# Nanobody design review: GAF domain-containing protein

Target, a GAF domain-containing protein: MMHDYQAMIDQLRESLNVDFIGLAMPSDLILQTDIHWRYVSGETNERYKKIELKKGKGVAGIVIKTGRDWIELDIESSSLQTHLFDFPIIRFEKLTNFIAVPLWKYNKVAAVLLIGNRSKRPFTLTMHEQLKTSIEQGLGAFYRKDVINSVKA

Starting nanobody, numbered sequentially along the chain: QVQLVESGGGLVQAGGSLRLSCAASERLSDFPGMGWFRQAPGKEREFVAAIRLILDIVDYADSVKGRFTISRDNNKNTISLQMNSLKPEDTAVYYCAALEGFRPYKNDKSYDHWGQGTQVTVSS

Structure prediction before any mutation:
């Protein structure tokens, strides 16, 4: 089945009422690396096309490596404000907040969905709940995997 | 079960120093972050310092910047808080806490695991 991810994220951006959505994917799914922003909605320029990340680098690379949701309600008041050169999507799109979540395929993190705003008003944790509800059944061929377990071997 | 055990609290004169430690029962690399909070009598628990372990970034409350330093020792599974130039206003119970997610680290409600706390008393 072919999925129109551009249409999906355009509709999601409107329904969540956020300034920006990006969907990043690794070109090498086995190694989960060579990560690019494949689809974006609400972008202000085309610089996102030049971003190439390795596993563990940038917002998408860290989410792929850890498999964890990443919530930054207010970047300006956050420790990230002094490290923005390490996070080009934030810098290029001038995001003031973001939530980034992993999406799964073949029991691996196979995509990262990022939402963000450019306003001075911070996100609240309500936005994270709204995002989770909106993608509860997945996004196209990707699914959500709830990692509730805190037990470590 | 994650367990956090604080140590190093005590009584100190203003201008003095203390070093708090927090030993974790799990590897530090398994947590996105760990932090220190404090609660003085009759006050709300407040953020003091955090280390975002996966990002390797530290942050501090404005009231302690330049005086307190948070650090990690992966081999001992501990984080520490070096507290210098202590003031009577620093008197509080200090709590170590750990995050299992990348959630807002200045909000104590984000933290999944808490230590029992250690008393720091700064006399004038």
């Amino acid at each position: 089945m072919m999925h129109d991810y551009q249409a999906m994220i355009d509709q999601l951006r409107e329904s969540l009422n956020v300034d920006f959505i990006g969907l990043a994917m690794p070109s090498d799914l086995i190694l989960q690396t060579d990560i690019h922003w494949r689809y974006v909605s609400g972008e202000t320029n085309e610089r996102y096309k030049k971003i190439e990340l390795k596993k563990g680098k940038g917002v998408a690379g860290i989410v792929i490596k850890t498999g964890r949701d990443w919530i930054e309600l207010d970047i300006e008041s956050s420790s990230l404000q002094t490290h923005l050169f390490d996070f080009p999507i934030i810098r290029f799109e001038k995001l003031t907040n973001f939530i980034a979540v992993p999406l799964w395929k073949y029991n691996k993190v196979a995509a990262v969905l990022l939402i963000g705003n450019r306003s001075k008003r911070p996100f609240t944790l309500t936005m994270h709940e709204q995002l989770k509800t909106s993608i509860e059944q997945g996004l196209g061929a990707f699914y959500r995997k709830d990692v509730i377990n805190s037990v470590k071997a | 079960q994650v367990q956090l055990v604080e140590s190093g609290g005590g009584l100190v004169q203003a201008g003095g120093s203390l070093r708090l430690s927090c030993a974790a029962s799990e590897r530090l690399s398994d947590f996105p972050g760990m932090g220190w909070f404090r609660q003085a009598p009759g006050k709300e628990r407040e953020f003091v310092a955090a280390i975002r372990l996966i990002l390797d970034i530290v942050d501090y409350a404005d009231s302690v910047k330049g005086r307190f330093t948070i650090s990690r020792d992966n081999n001992k599974n501990t984080i520490s808080l070096q507290m210098n130039s202590l003031k009577p206003e620093d008197t509080a119970v200090y709590y170590c806490a750990a995050l299992e997610g990348f959630r807002p680290y200045k909000n104590d409600k984000s933290y999944d695991h808490w230590g029992q706390g250690t008393q720091v008393t700064v006399s004038s």

All structures and binding outcomes here are computed predictions, not measurements.

## Round 1: p.Leu55Met, p.Asp59Leu and p.Arg103Trp

In the binder's CDR2, Leu55 rests on target Trp70 and Asp59 on target Ser79. In CDR3, Arg103 grazes target Ile71. Changed to methionine, leucine and tryptophan, they give a predicted regression from the starting sequence, which remains the working design.

Met55 reaches target Ile62, Trp70 and Phe87, Leu59 stays on Ser79, and Trp103 covers target Ile71 and Asn149 through Val151. Elsewhere, hydrogen bonds to target Arg68, Ser78 and the Ser79 backbone disappear. The added packing may not repay these polar losses, though no single change can be blamed.

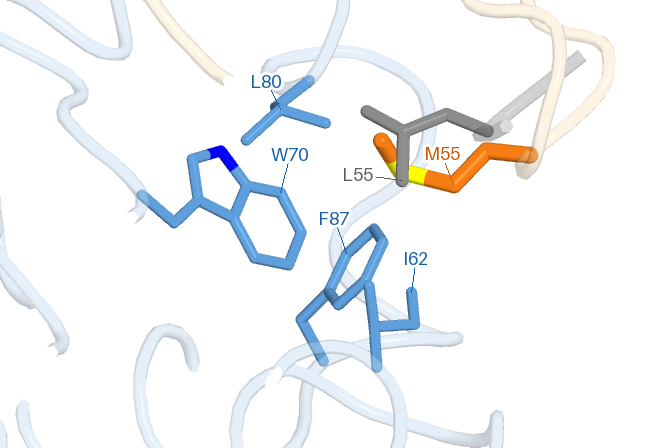
p.Leu55Met near target Ile62, Trp70 and Phe87, with the old side chain gray, the new one orange and target residues blue. Here and below, any dashes link polar atoms that lie close in one sampled model; only those that persist from model to model count as bonds in the text.

## Round 2: p.Arg103Gly

This change removes the side chain of binder Arg103, which only brushes target Ile71. The binder bearing it is predicted to perform like the working design, and it is not kept.

Gly103 is just as marginal a contact. CDR2 gains contacts with target Phe87, Ser78 and Ser79, while binder Arg52 and Tyr105 lose hydrogen bonds to those serines. The arginine at 103 appears dispensable.

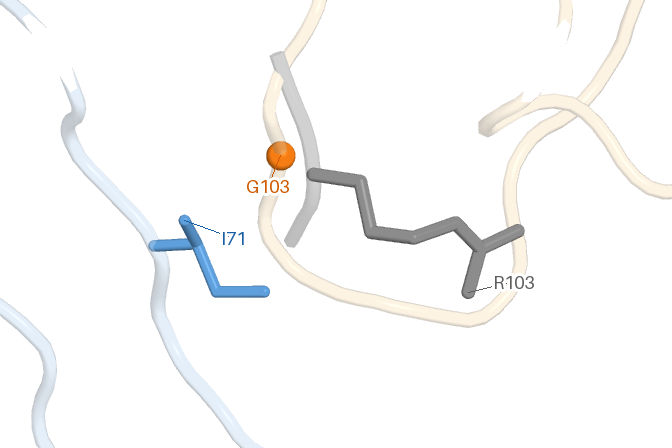
p.Arg103Gly beside target Ile71.

## Round 3: p.Ile57Thr

Binder Ile57, in CDR2, lies against target Ser79 and His83. As I read the prediction, threonine here is a non-event for binding, and isoleucine stays.

Thr57 keeps the His83 contact and hydrogen-bonds to Ser79, but binder Arg52 and Tyr105 each lose a bond to the target's serines. The exchange probably evens out.

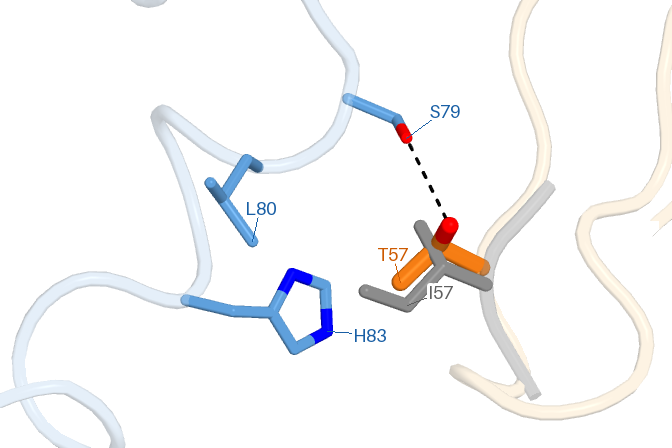
p.Ile57Thr with target Ser79, Leu80 and His83.

## Round 4: p.Phe102Leu

Binder Phe102, in CDR3, contacts target Ile62, Thr66, Arg68 and Trp70, and its backbone pairs with the target strand at Ile71. Introduce leucine and what you get is an improvement in predicted binding. The change enters the working design.

Leu102 retains Trp70 and the backbone pairing but gives up the other packing, and binder Asp30 loses its backbone bond to target Arg68. The contacts alone do not explain the gain. A smaller side chain may sit more comfortably beside the strand.

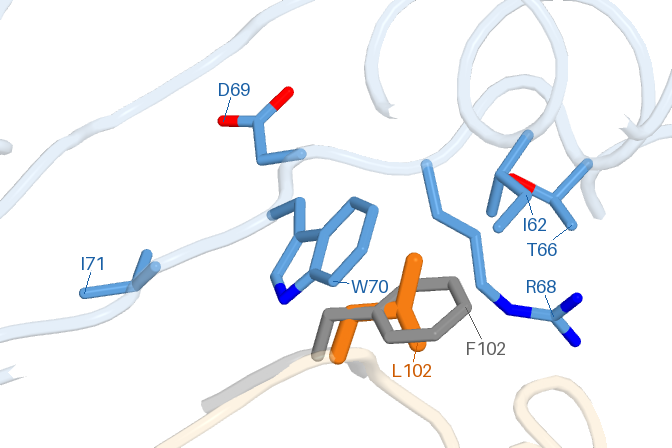
p.Phe102Leu among target Ile62, Thr66, Arg68, Trp70 and Ile71.

## Round 5: p.Pro104Tyr

Binder Pro104, in CDR3, sits on target Ile71 and Leu73. Assuming the binder acquires tyrosine here, the complex is expected to be far less stable. Proline stays.

Tyr104 cannot be placed reliably, so there are no new contacts to interpret. Proline is compact and restricts the backbone, and a large aromatic replacement plausibly disturbs both fit and loop shape.

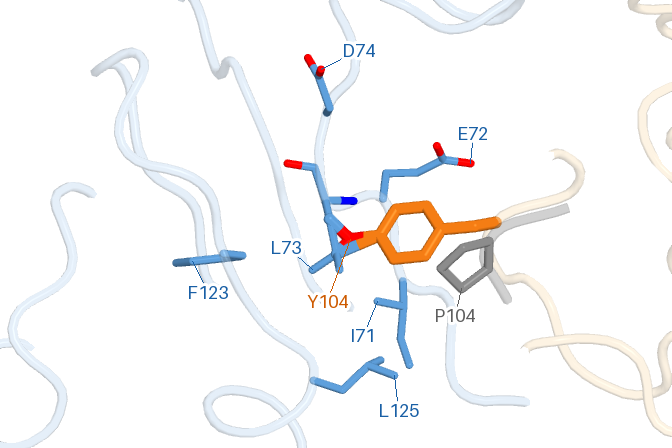
p.Pro104Tyr near target Ile71, Leu73 and Leu125.

## Round 6: p.Glu100Asp, p.Arg103Gly and p.Asn107Leu

In the binder's CDR3, Glu100 makes a backbone hydrogen bond to target Arg68, Arg103 skims target Ile71, and Asn107 has no consistent partner. The three changes register as a large predicted improvement on the working design, and all are carried forward.

Asp100 keeps the Arg68 bond and adds target Ile148, Gly103 remains peripheral, and Leu107 meets target Leu125. CDR2 gains contacts with target Phe87, Ser78 and Ser79, while binder Arg52 and Tyr105 each lose a hydrogen bond. The hydrophobic pairing of two leucines is an attractive explanation, since Gly103 alone was neutral earlier, but the contributions are not separated.

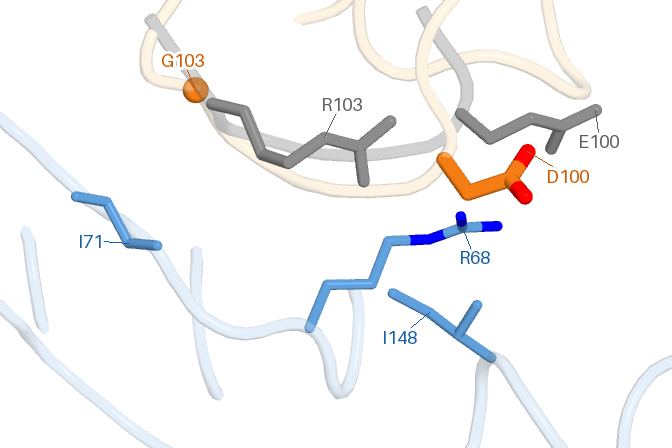
p.Glu100Asp and p.Arg103Gly with target Arg68, Ile71 and Ile148.

## Round 7: p.Pro104Tyr

In the revised CDR3, binder Pro104 follows a glycine and touches target Ile71, Leu73 and Leu125. The binder bearing tyrosine here is predicted to underperform the working design by a wide margin, and the change is dropped.

Tyr104 holds only Leu73. Binder Leu55, Ile57 and Leu102 lose target Ile62, Ser79 and Arg68 respectively, although Ile57 picks up target Leu80. Such scattered effects suggest that the ring shifts how the whole binder sits.

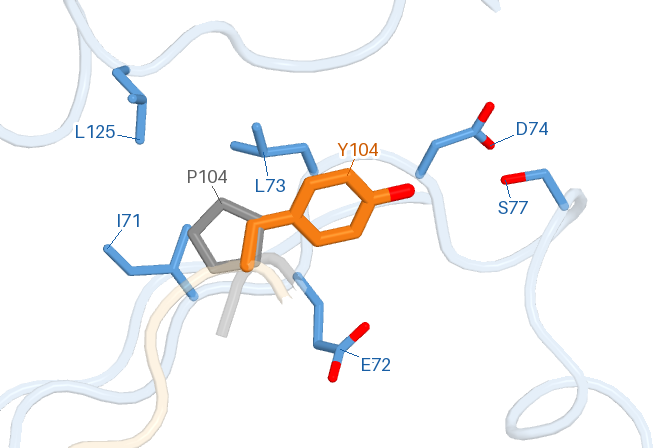
p.Pro104Tyr with target Ile71, Leu73, Ser77 and Leu125.

## Round 8: p.Asp59Asn

Binder Asp59 now lies against target Ser78 and Ser79, hydrogen-bonding to both the backbone and side chain of Ser79. The way I see it, asparagine is a loss for predicted binding, so aspartate stays.

Asn59 preserves the Ser79 interactions but leaves Ser78. Because the two side chains are nearly the same size, charge is the likely difference: a carboxylate generally accepts stronger hydrogen bonds than an amide.

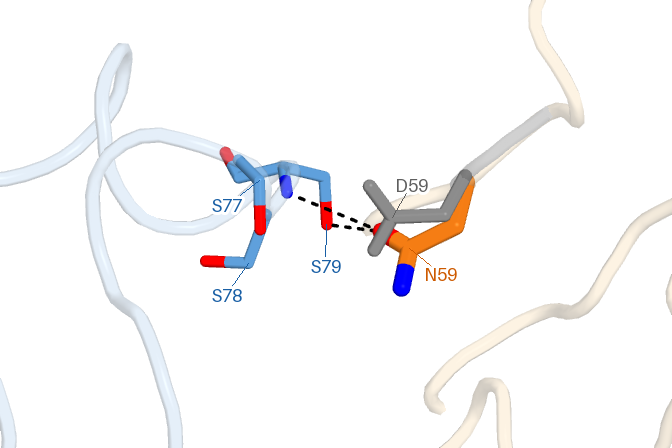
p.Asp59Asn beside target Ser77, Ser78 and Ser79.

## Round 9: p.Leu55Tyr, p.Asp100Gln and p.Gly103Glu

Binder Leu55 nestles among target Ile62, Trp70 and Phe87, Asp100 engages target Arg68 and Ile148, and Gly103 grazes target Ile71. Introduce these three changes and predicted binding declines steeply. None is kept.

The model gives no dependable position for any of the new residues. Tyrosine may be too bulky or polar for the hydrophobic patch around position 55, but either CDR3 change could also be responsible.

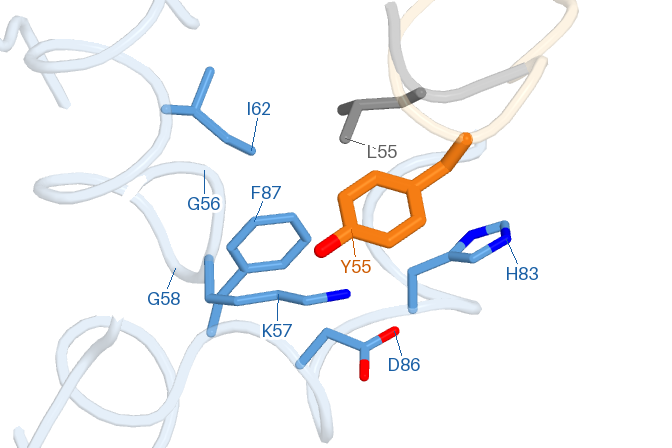
p.Leu55Tyr near target Ile62, His83, Asp86 and Phe87.

## Round 10: p.Leu107Met

Binder Leu107 leans on target Leu125. If it becomes methionine, the complex is expected to be about as stable as before. The working design keeps leucine.

Met107 makes the same contact, and binder Asp30 regains its backbone bond to target Arg68. Either hydrophobic side chain seems able to reach Leu125.

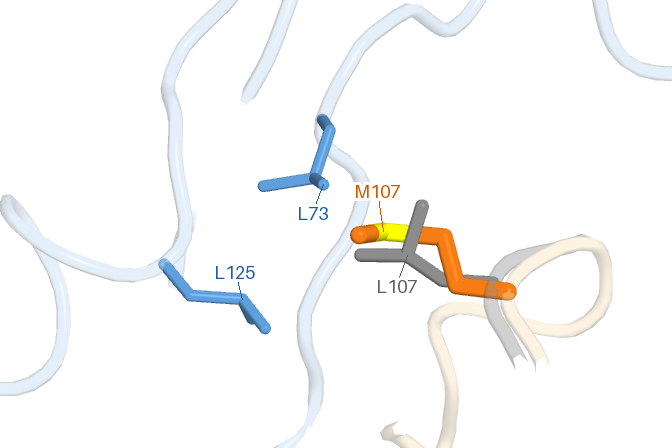
p.Leu107Met with target Leu73 and Leu125.

## Round 11: p.Asp30Glu, p.Gly103Lys and p.Leu107Ile

Binder Asp30, in CDR1, hardly meets target Arg68, Gly103 brushes target Ile71, and Leu107 rests on target Leu125. Together the changes mark a predicted regression from the working design and are set aside.

Glu30 and Lys103 remain marginal, while Ile107 leaves Leu125 and only skims target Leu73. Binder Leu55 loses target Ile62 and Phe87, and hydrogen bonding to target Ser79 passes from binder Val58 to Tyr105. Lost hydrophobic packing is a plausible cause, perhaps partly because isoleucine branches closer to the backbone.

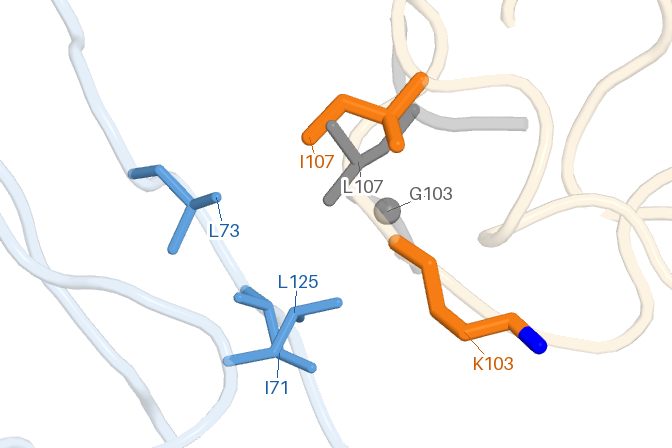
p.Leu107Ile and p.Gly103Lys near target Ile71, Leu73 and Leu125.

## Round 12: p.Asp100Ser, p.Pro104Leu and p.Tyr105His

Binder Asp100 contacts target Arg68 and Ile148, Pro104 covers target Ile71, Leu73 and Leu125, and Tyr105 grazes target Glu72. The binder bearing all three changes underperforms the working design in the prediction and is not adopted.

Ser100 keeps the Arg68 bond without Ile148, and His105 just reaches target Ser78. Leu104 retains proline's partners and forms a backbone bond with target Ile71, while binder Leu102 loses its own. Binder Leu55 also slips off target Ile62 and Phe87. Unlike proline, leucine has a backbone NH, which may redirect the strand pairing, though this round does not isolate it.

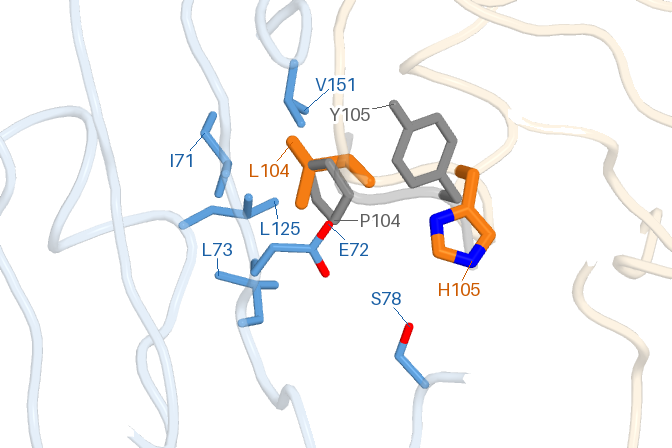
p.Pro104Leu and p.Tyr105His with target Ile71, Glu72, Leu73, Ser78 and Leu125.

## Round 13: p.Leu102Trp

Binder Leu102 now lies along target Arg68, Asp69 and Trp70, pairing backbone to backbone with Asp69 and Ile71. On my reading, tryptophan here is a large loss for modelled binding. Leucine stays.

Trp102 keeps the backbone bonds and Trp70 but trades its other packing for target Ile62 and Thr66. Binder Leu107 comes away from target Leu125. The bulky ring may displace the rest of CDR3, which fits the earlier preference for leucine over phenylalanine.

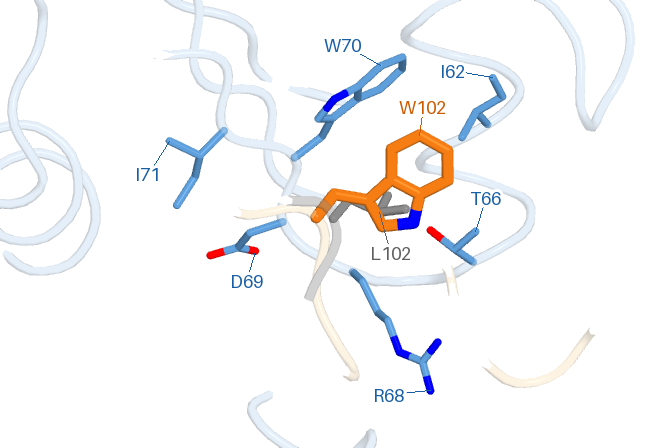
p.Leu102Trp among target Ile62, Thr66, Arg68, Asp69, Trp70 and Ile71.

## Round 14: p.Val58Gln

Binder Val58, in CDR2, hydrogen-bonds through its backbone to target Ser79. Introduce glutamine and there is no real shift in predicted binding, so valine remains.

Gln58 has little contact with Ser79, but binder Arg52 gains a hydrogen bond to it. One bond may compensate for the other.

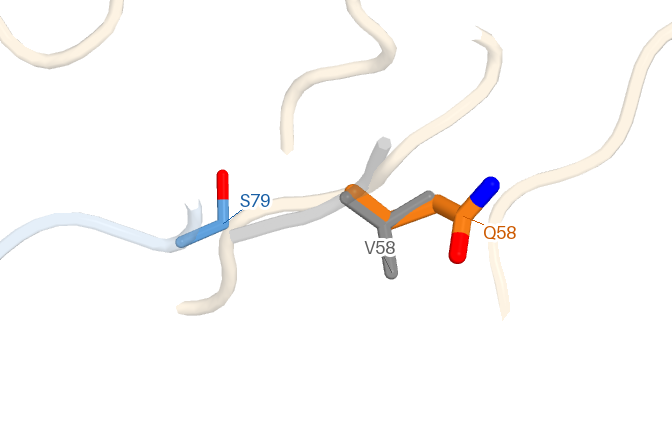
p.Val58Gln beside target Ser79.

## Round 15: p.Pro32Tyr, p.Gly101Asn and p.Leu102Phe

Binder Pro32, in CDR1, rests on target Arg68, Gly101 lightly touches target Asp69 and Ile148, and Leu102 runs along target Arg68 through Ile71. Assuming the binder acquires all three changes, the complex is predicted to be much less stable. The working design stands.

Tyr32 contacts target Thr66 and Arg68, and Asn101 only brushes Arg68. Phe102 keeps Trp70 alone, with its backbone pairing gone. Binder Leu107 and Lys109 lose target Leu125, and binder Asp59 loses a bond to target Ser79. Added bulk or the loss of glycine's flexibility could be lifting CDR3 off the strand.

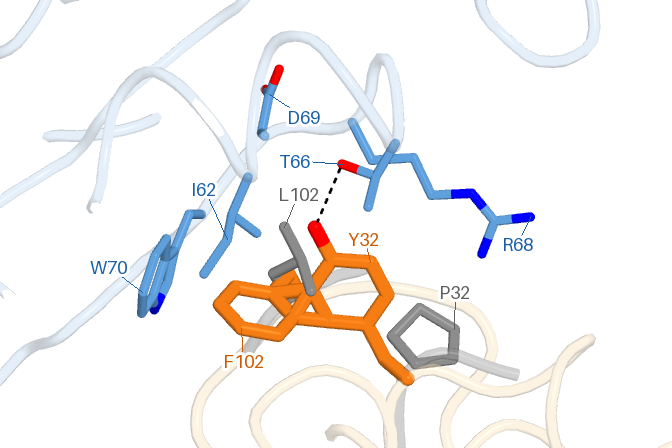
p.Leu102Phe and p.Pro32Tyr near target Thr66, Arg68, Asp69 and Trp70.

## Round 16: p.Asp59Glu

This change adds a methylene to binder Asp59, which touches target Ser78 and hydrogen-bonds to Ser79. The predicted result is essentially level with the working design, which keeps aspartate.

Glu59 reproduces all of aspartate's contacts. Taken with the asparagine result, this suggests that the carboxylate matters more than side-chain length.

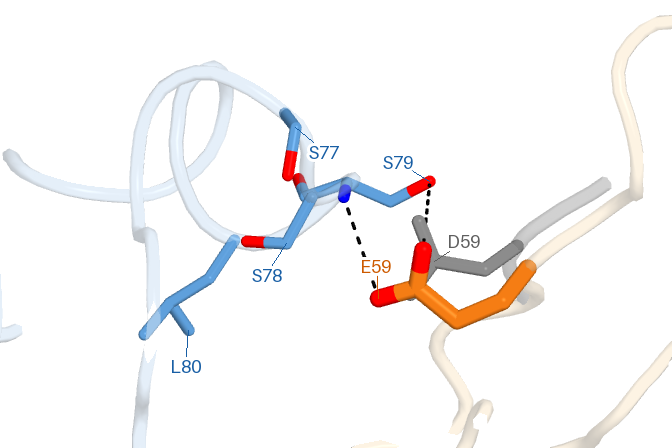
p.Asp59Glu with target Ser77, Ser78, Ser79 and Leu80.

## Round 17: p.Glu26Asp, p.Ile57Pro and p.Leu107Met

Binder Glu26, in CDR1, has no lasting target contact, Ile57 meets target Ser79 and His83, and Leu107 meets target Leu125. The binder bearing these changes is predicted to fall far short of the working design, and none is retained.

Asp26 stays out of contact, and Pro57 and Met107 keep the old partners. Only the packing of binder Leu102 against target Asp69 is lost, which hardly explains the drop. Since Met107 alone was neutral, proline strain in the CDR2 backbone is a reasonable but unproven suspect.

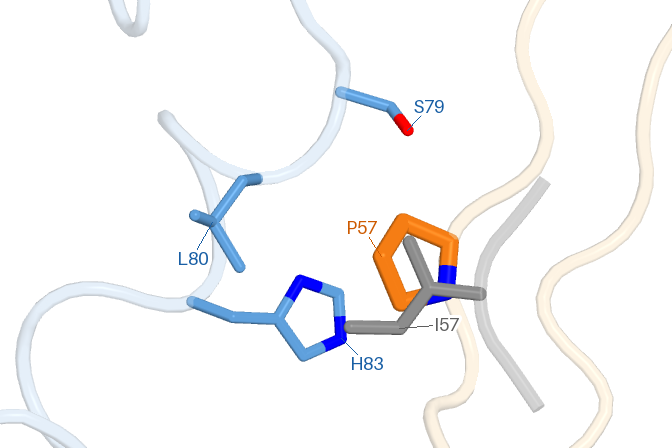
p.Ile57Pro beside target Ser79, Leu80 and His83.

## The design with p.Glu100Asp, p.Phe102Leu, p.Arg103Gly and p.Asn107Leu

The best design overall combines the changes from rounds 4 and 6. It is predicted to bind far better than the starting nanobody, and its interface is modelled with confidence.

Final sequence: QVQLVESGGGLVQAGGSLRLSCAASERLSDFPGMGWFRQAPGKEREFVAAIRLILDIVDYADSVKGRFTISRDNNKNTISLQMNSLKPEDTAVYYCAALDGLGPYKLDKSYDHWGQGTQVTVSS

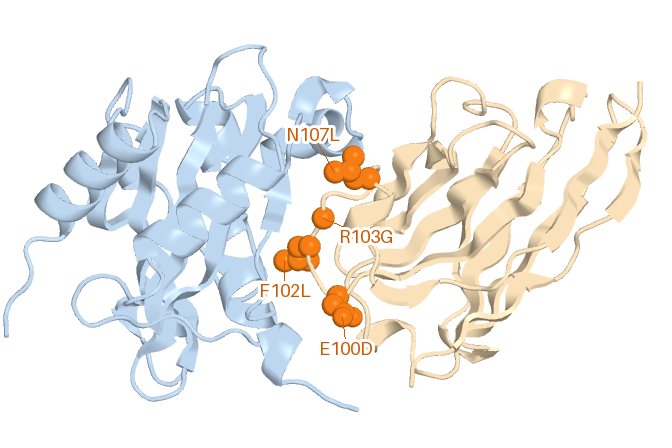
The final complex, with the target pale blue, the binder pale orange and side chains that differ from the start as orange spheres.

## What this target wants from a binder

The predictions favor a CDR3 that pairs its backbone with target Asp69 and Ile71 and offers modestly sized hydrophobic side chains. That means leucine at binder position 102 against target Trp70, proline at 104 over target Ile71, Leu73 and Leu125, and leucine or methionine at 107 on Leu125. Binder Pro32 and Asp100 hold target Arg68, although neither position was varied alone, and position 103 appears to need no side chain.

In CDR2, the favored binder sets Leu55 against target Ile62, Trp70 and Phe87, isoleucine or threonine at 57 beside target His83, and aspartate or glutamate at 59 against target Ser78 and Ser79. Binder Arg52, never changed, forms a salt bridge with target Glu72.

The predictions disfavor aromatic rings at binder position 102, tyrosine at 104 and loss of the charge at 59. Tyrosine at 55, proline at 57, leucine at 104 and isoleucine at 107 also warrant caution, though each appeared only alongside other changes. Preserving the strand pairing and the hydrophobic contacts around it looks more useful than adding bulk to reach more of the target.